The starting design was a 78-residue helical minibinder, modelled against a sulfurtransferase from Gammaproteobacteria, which it met mainly through its second and fourth helices.

Target sequence: MVLGIHDDDETKAFHDWTEAQAEALAQKMGLSLSDAHWQVIKFLRVQFENTGPSSRAHEVAEGLEERFAAEGGLKYLYRLFPGGPVTQGCQLAGVPVPPDSTNPSFGSVA

Starting binder sequence: RRSRLAALLSGELDEEDVDMYFRYGLHELGLEPSGSPAEIAARKRRFRAEVRKHDFSRMSFAEAFDRLAEIVRAVLAQ

Predicted starting complex, target first:
Amino acid sequence: MVLGIHDDDETKAFHDWTEAQAEALAQKMGLSLSDAHWQVIKFLRVQFENTGPSSRAHEVAEGLEERFAAEGGLKYLYRLFPGGPVTQGCQLAGVPVPPDSTNPSFGSVA
Amino acid sequence: RRSRLAALLSGELDEEDVDMYFRYGLHELGLEPSGSPAEIAARKRRFRAEVRKHDFSRMSFAEAFDRLAEIVRAVLAQ
């Protein structure tokens, strides 16, 4: 019997994650992962392990701002992740991207 | 100061701040920057003006964060 599919999928993705997978995905994004990038990725993985998935992007963003405030907060993080530190960071960390960060139906018109 | 985002949005925004927060709001709406450089620059000027209409000093991080997307939406509706 298969238990809750979406919960199982997120947990499986987290546990199956490898640094090699993150490097491959970063390359597709046009990013070279520095030590600074890895600090962010590992923070997001620890946060997910401790608190589970975030339902709102602002929850992830606030945690990042607090953790990396000395380096410049979200401004610093956006320089590391030009496509968005919440979206790109979660993707690279193998943790769920908050739903309000990835809603493609909000009008892709110019 | 507990909410650095709210504090920065309440103060003077340099050009890097405007660019970053405007692009962040676009990404929250599932959008990418579009248009000529002049059109993008005009939208960023409108964004700066709209930000100044809001009193962020009393907002939580979550409120300030969500307000950015609303402001970008308003700028794009022009």
């Amino acid at each position: 019997m298969v238990l809750g599919i979406h919960d199982d999928d997120e947990t499986k993705a987290f546990h199956d994650w490898t640094e090699a997978q993150a490097e491959a995905l970063a390359q597709k994004m046009g990013l070279s992962l520095s030590d600074a990038h890895w600090q962010v990725i590992k923070f997001l993985r620890v946060q997910f392990e401790n608190t589970g998935p975030s339902s709102r992007a602002h929850e992830v963003a606030e945690g990042l701002e607090e953790r990396f405030a000395a380096e410049g907060g979200l401004k610093y993080l956006y320089r590391l992740f030009p496509g968005g530190p919440v979206t790109q960071g979660c993707q690279l960390a193998g943790v769920p991207v908050p739903p309000d960060s990835t809603n493609p139906s909000f009008g892709s018109v110019a | 100061r507990r909410s650095r985002l709210a504090a920065l949005l309440s103060g003077e925004l340099d050009e890097e701040d405007v660019d970053m927060y405007f692009r962040y709001g676009l990404h929250e709406l599932g959008l990418e920057p579009s248009g000529s450089p002049a059109e993008i620059a005009a939208r960023k000027r409108r964004f700066r003006a709209e930000v100044r209409k809001h009193d962020f000093s009393r907002m939580s991080f979550a409120e300030a964060f969500d307000r950015l997307a609303e402001i970008v939406r308003a700028v794009l509706a022009q």

On helix 2 of the binder, Glu16 and Asp17, joined by Asp14 from the preceding loop, formed salt bridges with the target's Lys75, and Glu16 also paired with Arg79. Further along, Met20 and Arg23 lay against the target's Tyr78. From helix 4, Phe61 and Phe65 covered a helical stretch of the target between Ala57 and Glu65, while Arg4 of helix 1 paired with that same Glu65. Each candidate was compared with its parent, the best design up to that point, and every swap refers to a binder position. All structures and binding effects described here were computed and would need confirmation by experiment.

The predicted affinity of the H27D candidate, set against the parent, came out behind. His27, on helix 2, had rested on the target's loop residue Gly83. Aspartate exchanged that ring for a short, charged side chain, and the complex could no longer be modelled with confidence, so any new contacts were unknown.

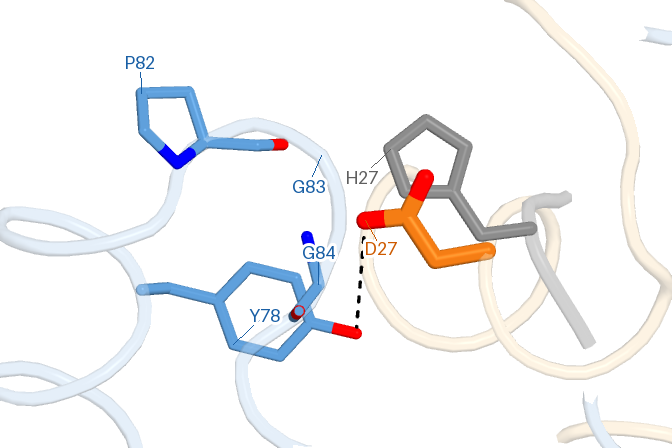
The H27D swap beside target Tyr78, Pro82, Gly83 and Gly84, with the old side chain in gray, the new one in orange and the target's residues in blue. These views use one predicted model apiece and draw its polar contacts as dashes; some don't hold up in repeat predictions, and the text doesn't count them.

The E16M candidate was predicted to bind less strongly than the parent. Glu16 had lain against the target's Lys75 and formed salt bridges with both Lys75 and Arg79. No reliable pose emerged, but methionine cannot pair with either charge, which may explain the decline.

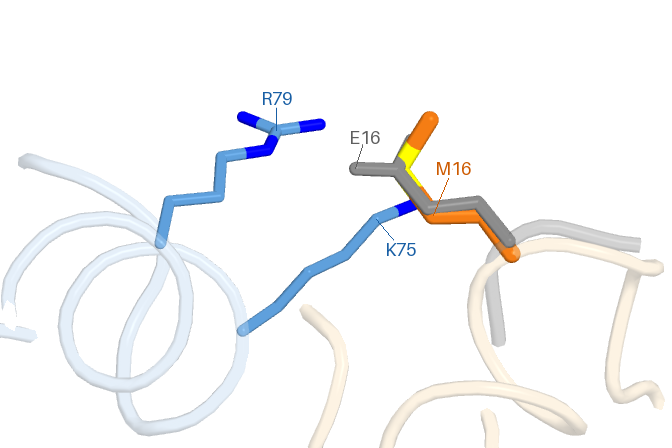
E16M laid onto the parent's pose, with target Lys75 and Arg79.

Benchmarked against the parent, R23M ranked about equally for predicted binding and was not adopted. Arg23 had both touched and hydrogen-bonded to the target's Tyr78. Methionine keeps a long aliphatic chain without the polar tip, so that bond may have mattered little, although the candidate's placement was too uncertain to tell.

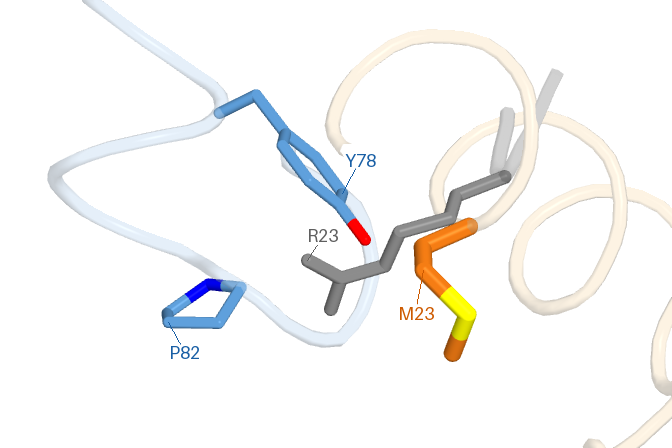
R23M next to target Tyr78 and Pro82.

For D66W, the expected affinity was essentially unaltered, and the parent was retained. Asp66, on helix 4, had formed a salt bridge with the target's Arg56. Tryptophan gave up that charge at no apparent net cost, but without a trustworthy pose it was unclear whether the ring offered anything in exchange.

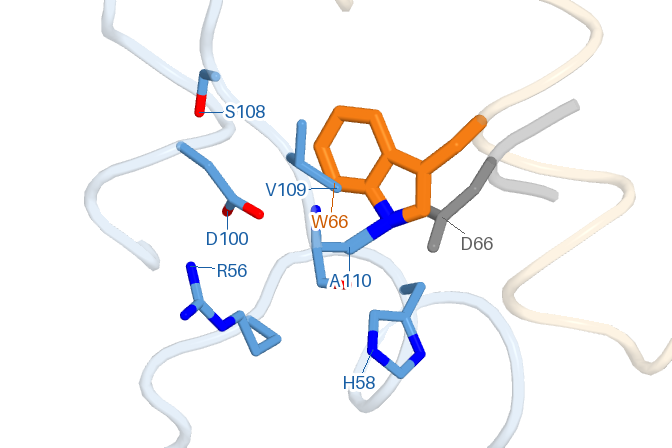
D66W among target Arg56, His58, Asp100, Ser108, Val109 and Ala110.

With Y24V/H27D/F65V, the model indicated a better binder than the parent, and this candidate took its place. Tyr24 had only grazed the target's Tyr78, whereas Val24 packed against it, and Asp27 now accepted a hydrogen bond from the same tyrosine. Val65 kept contact with the target's His58 but no longer reached Ala57 or Ala61. The binder also shifted, bringing its Glu28 against His58 and ending that glutamate's close approach to the like-charged Asp100 of the target, while Arg23 lost its hydrogen bond to Tyr78.

Trimming two aromatic side chains may have let the helices settle differently. No swap could be credited individually, but since H27D alone had been unfavorable, its effect seemed to depend on its neighbors.

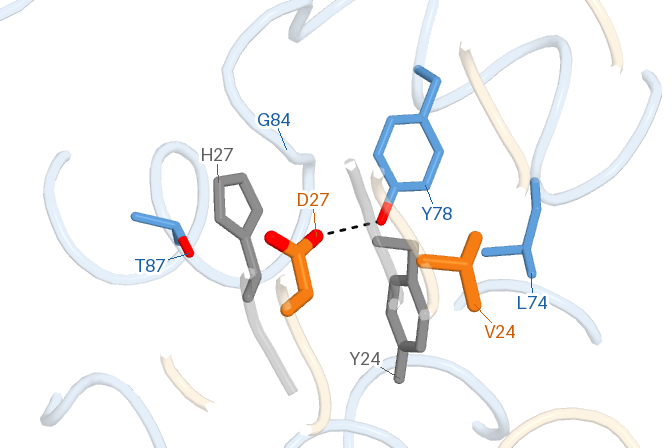
H27D and Y24V, with the old binder laid onto the new pose, near target Leu74, Tyr78, Gly84 and Thr87.

In predicted affinity, E16Q/R23F/D66T came out far behind the new parent. There, Glu16 had paired with the target's Arg79, Arg23 had lain on Tyr78 and hydrogen-bonded to the backbone of Pro82, and Asp66 had paired with Arg56. The candidate lacked all three charges and had no dependable pose. The loss could not be apportioned, although it agreed with the earlier cost of neutralizing position 16.

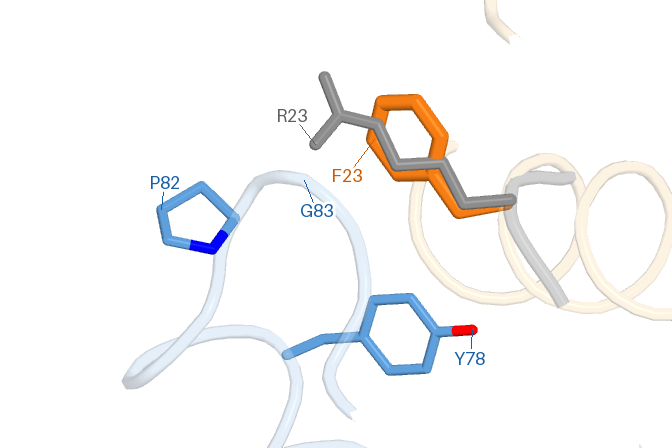
R23F laid onto the parent's pose, with target Tyr78, Pro82 and Gly83.

The V24N candidate probably bound far less strongly, according to the model. Val24 had offered an apolar surface to the target's Tyr78. Asparagine is similar in size but polar, and burying its amide without suitable partners would be costly. This remained an inference, as the binding geometry was unresolved.

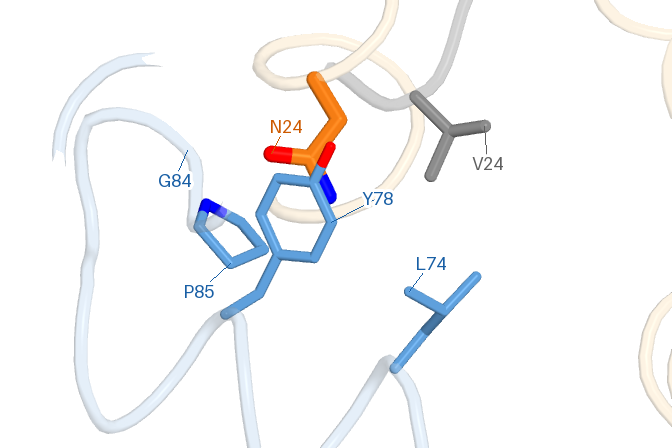
V24N superposed on the parent's pose, near target Leu74, Tyr78, Gly84 and Pro85.

Relative to the parent, D14W ranked far lower for computed binding. Asp14, in the loop before helix 2, had been salt-bridged to the target's Lys75. Tryptophan removed the charge and put a bulky ring in a loop that aspartate may have helped to shape. The model could not place this candidate securely, leaving either explanation open.

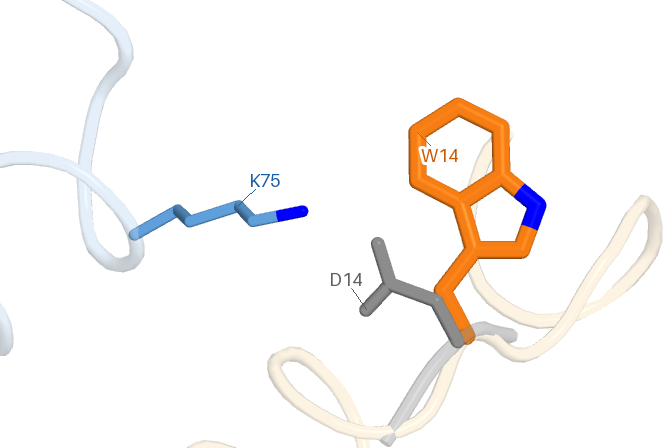
D14W overlaid on the parent's pose, beside target Lys75.

With F61L, predicted affinity was severely compromised. Phe61, on helix 4, had contacted the target's His58, Ala61, Glu62, Glu65 and Leu74, bridging two helices. No convincing pose was found for leucine, which is hydrophobic too but probably could not cover the same area as a flat ring.

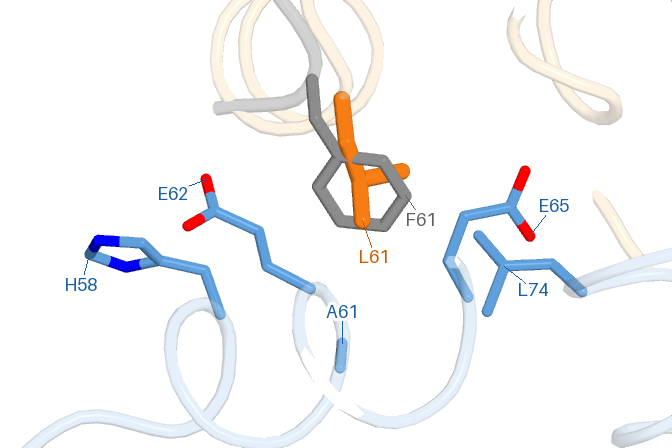
F61L with target His58, Ala61, Glu62, Glu65 and Leu74.

F61I was likewise modelled as a much poorer binder than the parent. Isoleucine branches close to the backbone and lacks the reach that had carried Phe61 across to the target's Leu74. Its placement was also uncertain, but the two results suggested that hydrophobicity alone was insufficient here.

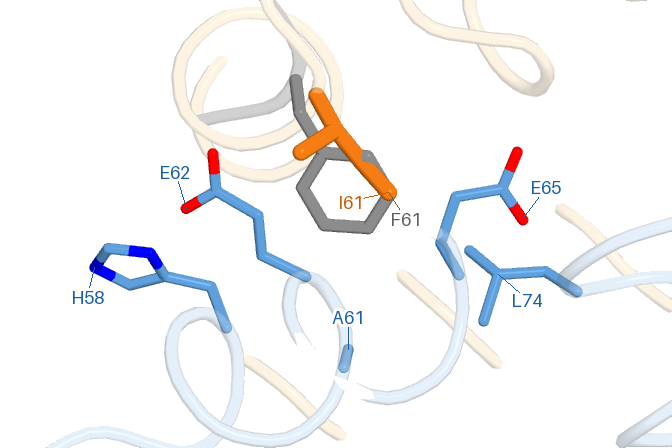
F61I with target His58, Ala61, Glu62, Glu65 and Leu74.

The computed affinity of E28M came out ahead, and the swap was carried forward. Glu28, on helix 2, had formed a salt bridge with the target's Arg56 and lain against His58, hydrogen-bonding to its backbone. Met28 gave up both polar interactions and packed on Ala57 and His58. A flexible apolar chain plausibly suited this spot better than a carboxylate, which is costly to strip of water. Elsewhere, the binder's Arg23, Asp27 and Ala62 gained packing on the target's Gly83, Tyr78 and His58, respectively, while Asp14 lost its salt bridge and Phe61 its contact with His58.

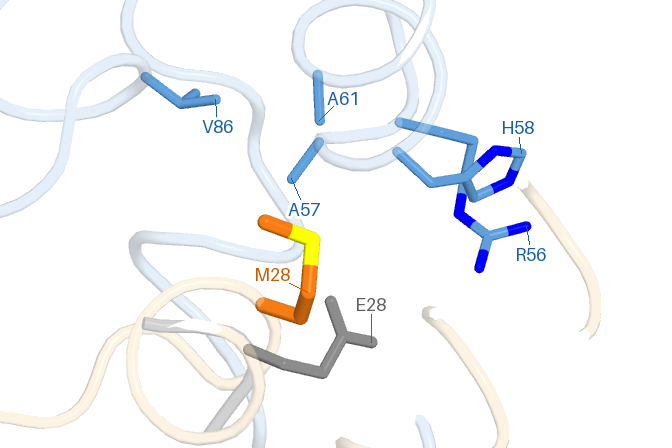
E28M among target Arg56, Ala57, His58, Ala61 and Val86.

The E70R candidate was expected to bind more strongly, and it became the parent. Neither glutamate nor arginine at this helix 4 position made a lasting contact with the target. The salt bridge from the binder's Asp14 to the target's Lys75 returned, but direct contacts did not explain the gain, which may have reflected overall charge or the binder's own fold.

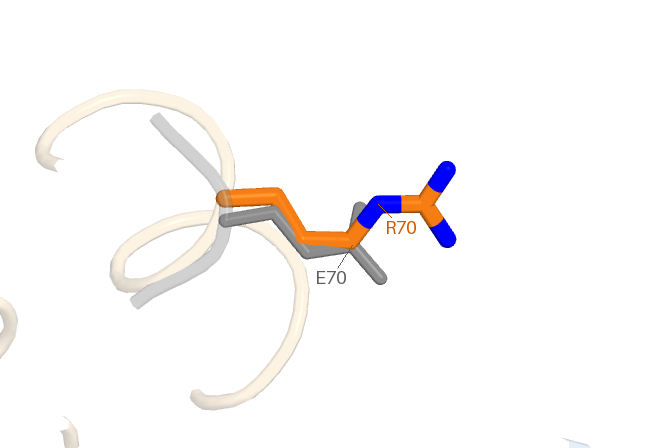
E70R, with no target residue close enough to be drawn.

Benchmarked against that parent, D27F/M28Q/F61L ranked far lower for predicted binding and could not be positioned reliably. Phenylalanine could not supply Asp27's hydrogen bond to the target's Tyr78, glutamine returned a polar group to where Met28 had met Ala57 and His58, and leucine removed the broad ring of Phe61. F61L had been very damaging by itself, so little could be concluded about the other two swaps.

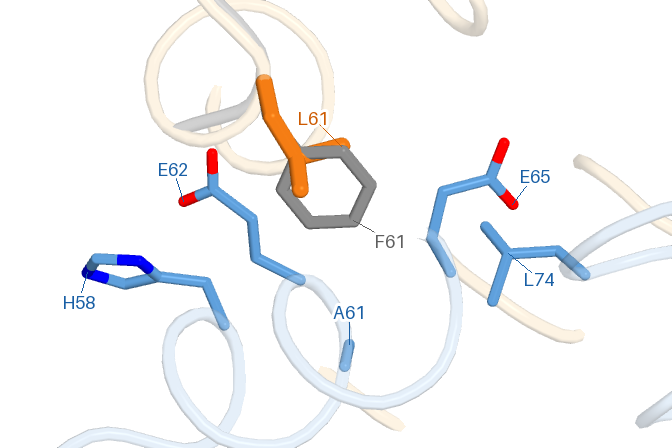
F61L laid onto the parent's pose, with target His58, Ala61, Glu62, Glu65 and Leu74.

For V24H, the expected affinity was strongly compromised. Histidine is larger and more polar than the valine that had sat against the target's Tyr78. This prediction gave no clear pose, but together with V24N it pointed to a preference for a compact apolar side chain.

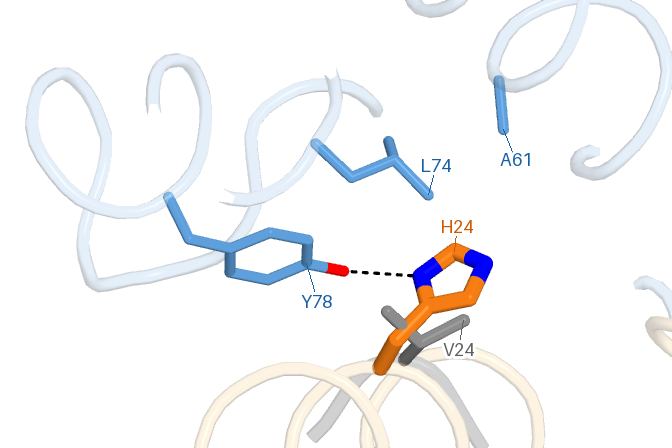
V24H near target Ala61, Leu74 and Tyr78.

L5R/D14N/F61Y made for a far poorer predicted binder than the parent. Leu5, on helix 1, and Phe61 had both packed on the target's Leu74, while Asp14 had paired with Lys75. The swaps brought a charge and a hydroxyl toward an apolar contact and neutralized the aspartate. Any of them could have contributed, and no well-defined complex was available to separate them.

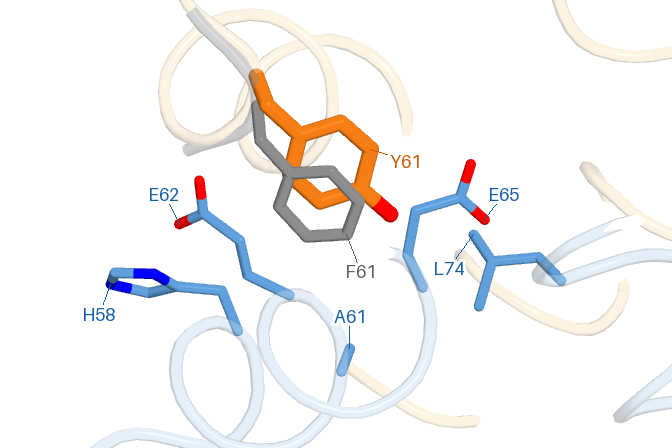
F61Y superposed on the parent's pose, with target His58, Ala61, Glu62, Glu65 and Leu74.

Set against the parent, the predicted affinity of A6G came out ahead, and this candidate became the new parent. Position 6, on helix 1, had no persistent contact with the target as either alanine or glycine. Glycine usually destabilizes a helix, and the contacts offered no explanation for the improvement.

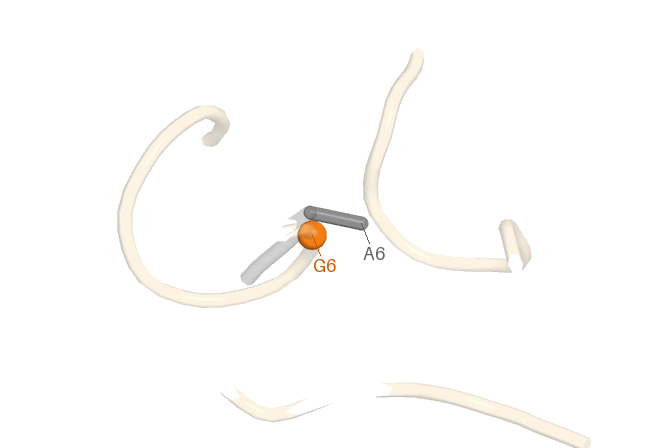
A6G, with no target residue near enough to be shown.

The V24H/H54Q/M59A candidate was predicted to bind much less strongly. His24 kept valine's packing on the target's Tyr78, added a hydrogen bond to it and reached Leu74. The binder's Met28 lost contact with the target's His58, while Phe61 gained it. Loop positions 54 and 59 had no steady target contact before or after. Histidine was the natural suspect given its earlier result, although effects of the loop swaps on the fold could not be excluded.

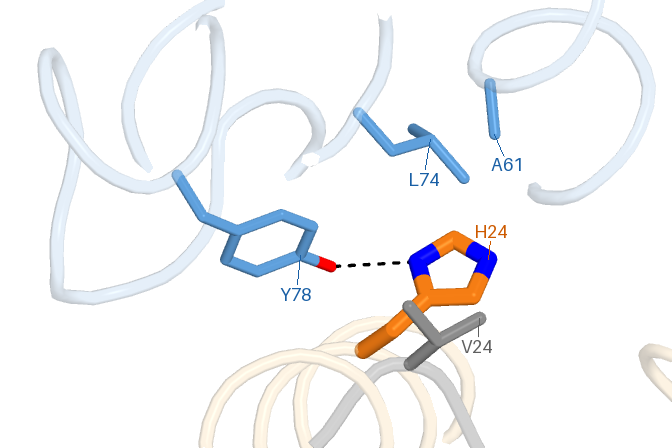
V24H in the triple-swap candidate, with target Ala61, Leu74 and Tyr78.

Tested alone on the same parent, V24H ranked far lower for modelled binding, showing that this swap sufficed for a large loss. His24 again touched the target's Leu74 and Tyr78 and hydrogen-bonded to the tyrosine, but the binder moved. Its Asp27 gave up packing on Tyr78 and met Gly84 and Thr87, Arg23 switched its hydrogen bond from the backbone of Gly83 to that of Pro82, and Phe61 lost Leu74. The extra contacts at position 24 apparently did not repay the cost of accommodating a larger, polar ring.

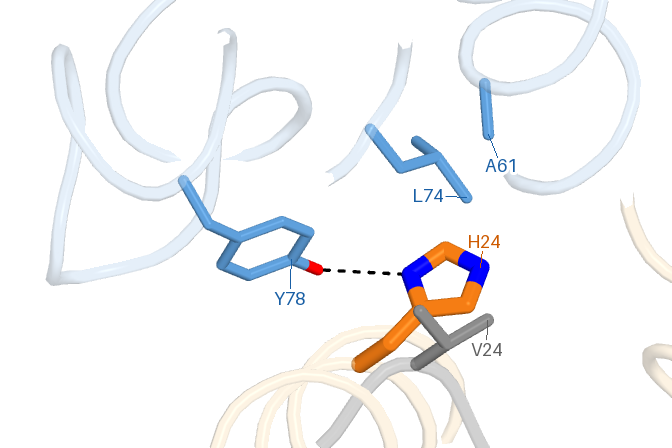
V24H as a single swap, with target Ala61, Leu74 and Tyr78.

With V24H/E50L/M59A, predicted affinity was again severely compromised, and the pose was indeterminate. Neither Glu50, on helix 3, nor the loop residue Met59 had been in steady contact with the target. Replacing Val24 against the target's Tyr78 could have accounted for the loss, and the accompanying swaps did not rescue it.

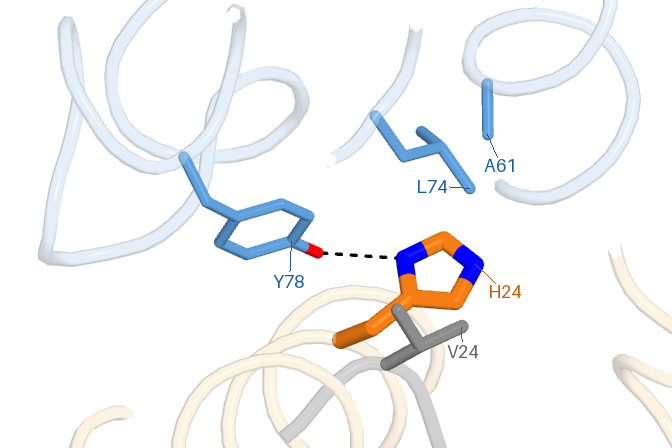
V24H in the candidate also carrying E50L and M59A, with target Ala61, Leu74 and Tyr78.

The best design overall was therefore the A6G candidate, which carried A6G/Y24V/H27D/E28M/F65V/E70R relative to the start. It was predicted to bind far better than the starting design, and its interface was modelled with confidence.

Final binder sequence: RRSRLGALLSGELDEEDVDMYFRVGLDMLGLEPSGSPAEIAARKRRFRAEVRKHDFSRMSFAEAVDRLARIVRAVLAQ

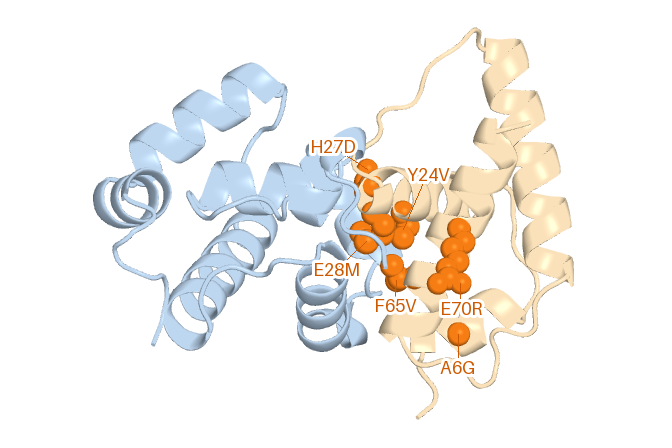
The whole final complex, with the target in pale blue, the binder in pale orange and the side chains that differ from the start as orange spheres.

Taken together, the predictions favored a binder that covered the target's Leu74 and Tyr78 with well-fitted apolar side chains. Phenylalanine was preferred at binder position 61, spanning the target's Ala61, Glu62, Glu65 and Leu74, and a compact valine at position 24 against Tyr78, with Leu5 and Met20 adding to this packing. The target's Ala57 and His58 were better served by methionine than by glutamate at position 28. Val65 on His58 and Asp27 bonded to Tyr78 belonged to the favored arrangement, although their benefit was seen only in combination with Val24.

Around this core, the predictions favored acidic residues facing the target's Lys75 and Arg79, most clearly Glu16. Asp17 and Arg4 also held salt bridges, to the target's Lys75 and Glu65 respectively, but were never varied. Positions 23 and 66 tolerated single swaps in the starting design, and Gly6 and Arg70 helped without steady target contact. The changes to avoid were smaller aliphatic residues at position 61, polar or bulky ones at 24, loss of the charge at 16 and tryptophan at 14. An added hydrogen bond did not by itself improve predicted binding, and the fit of the side chains around it appeared to matter more.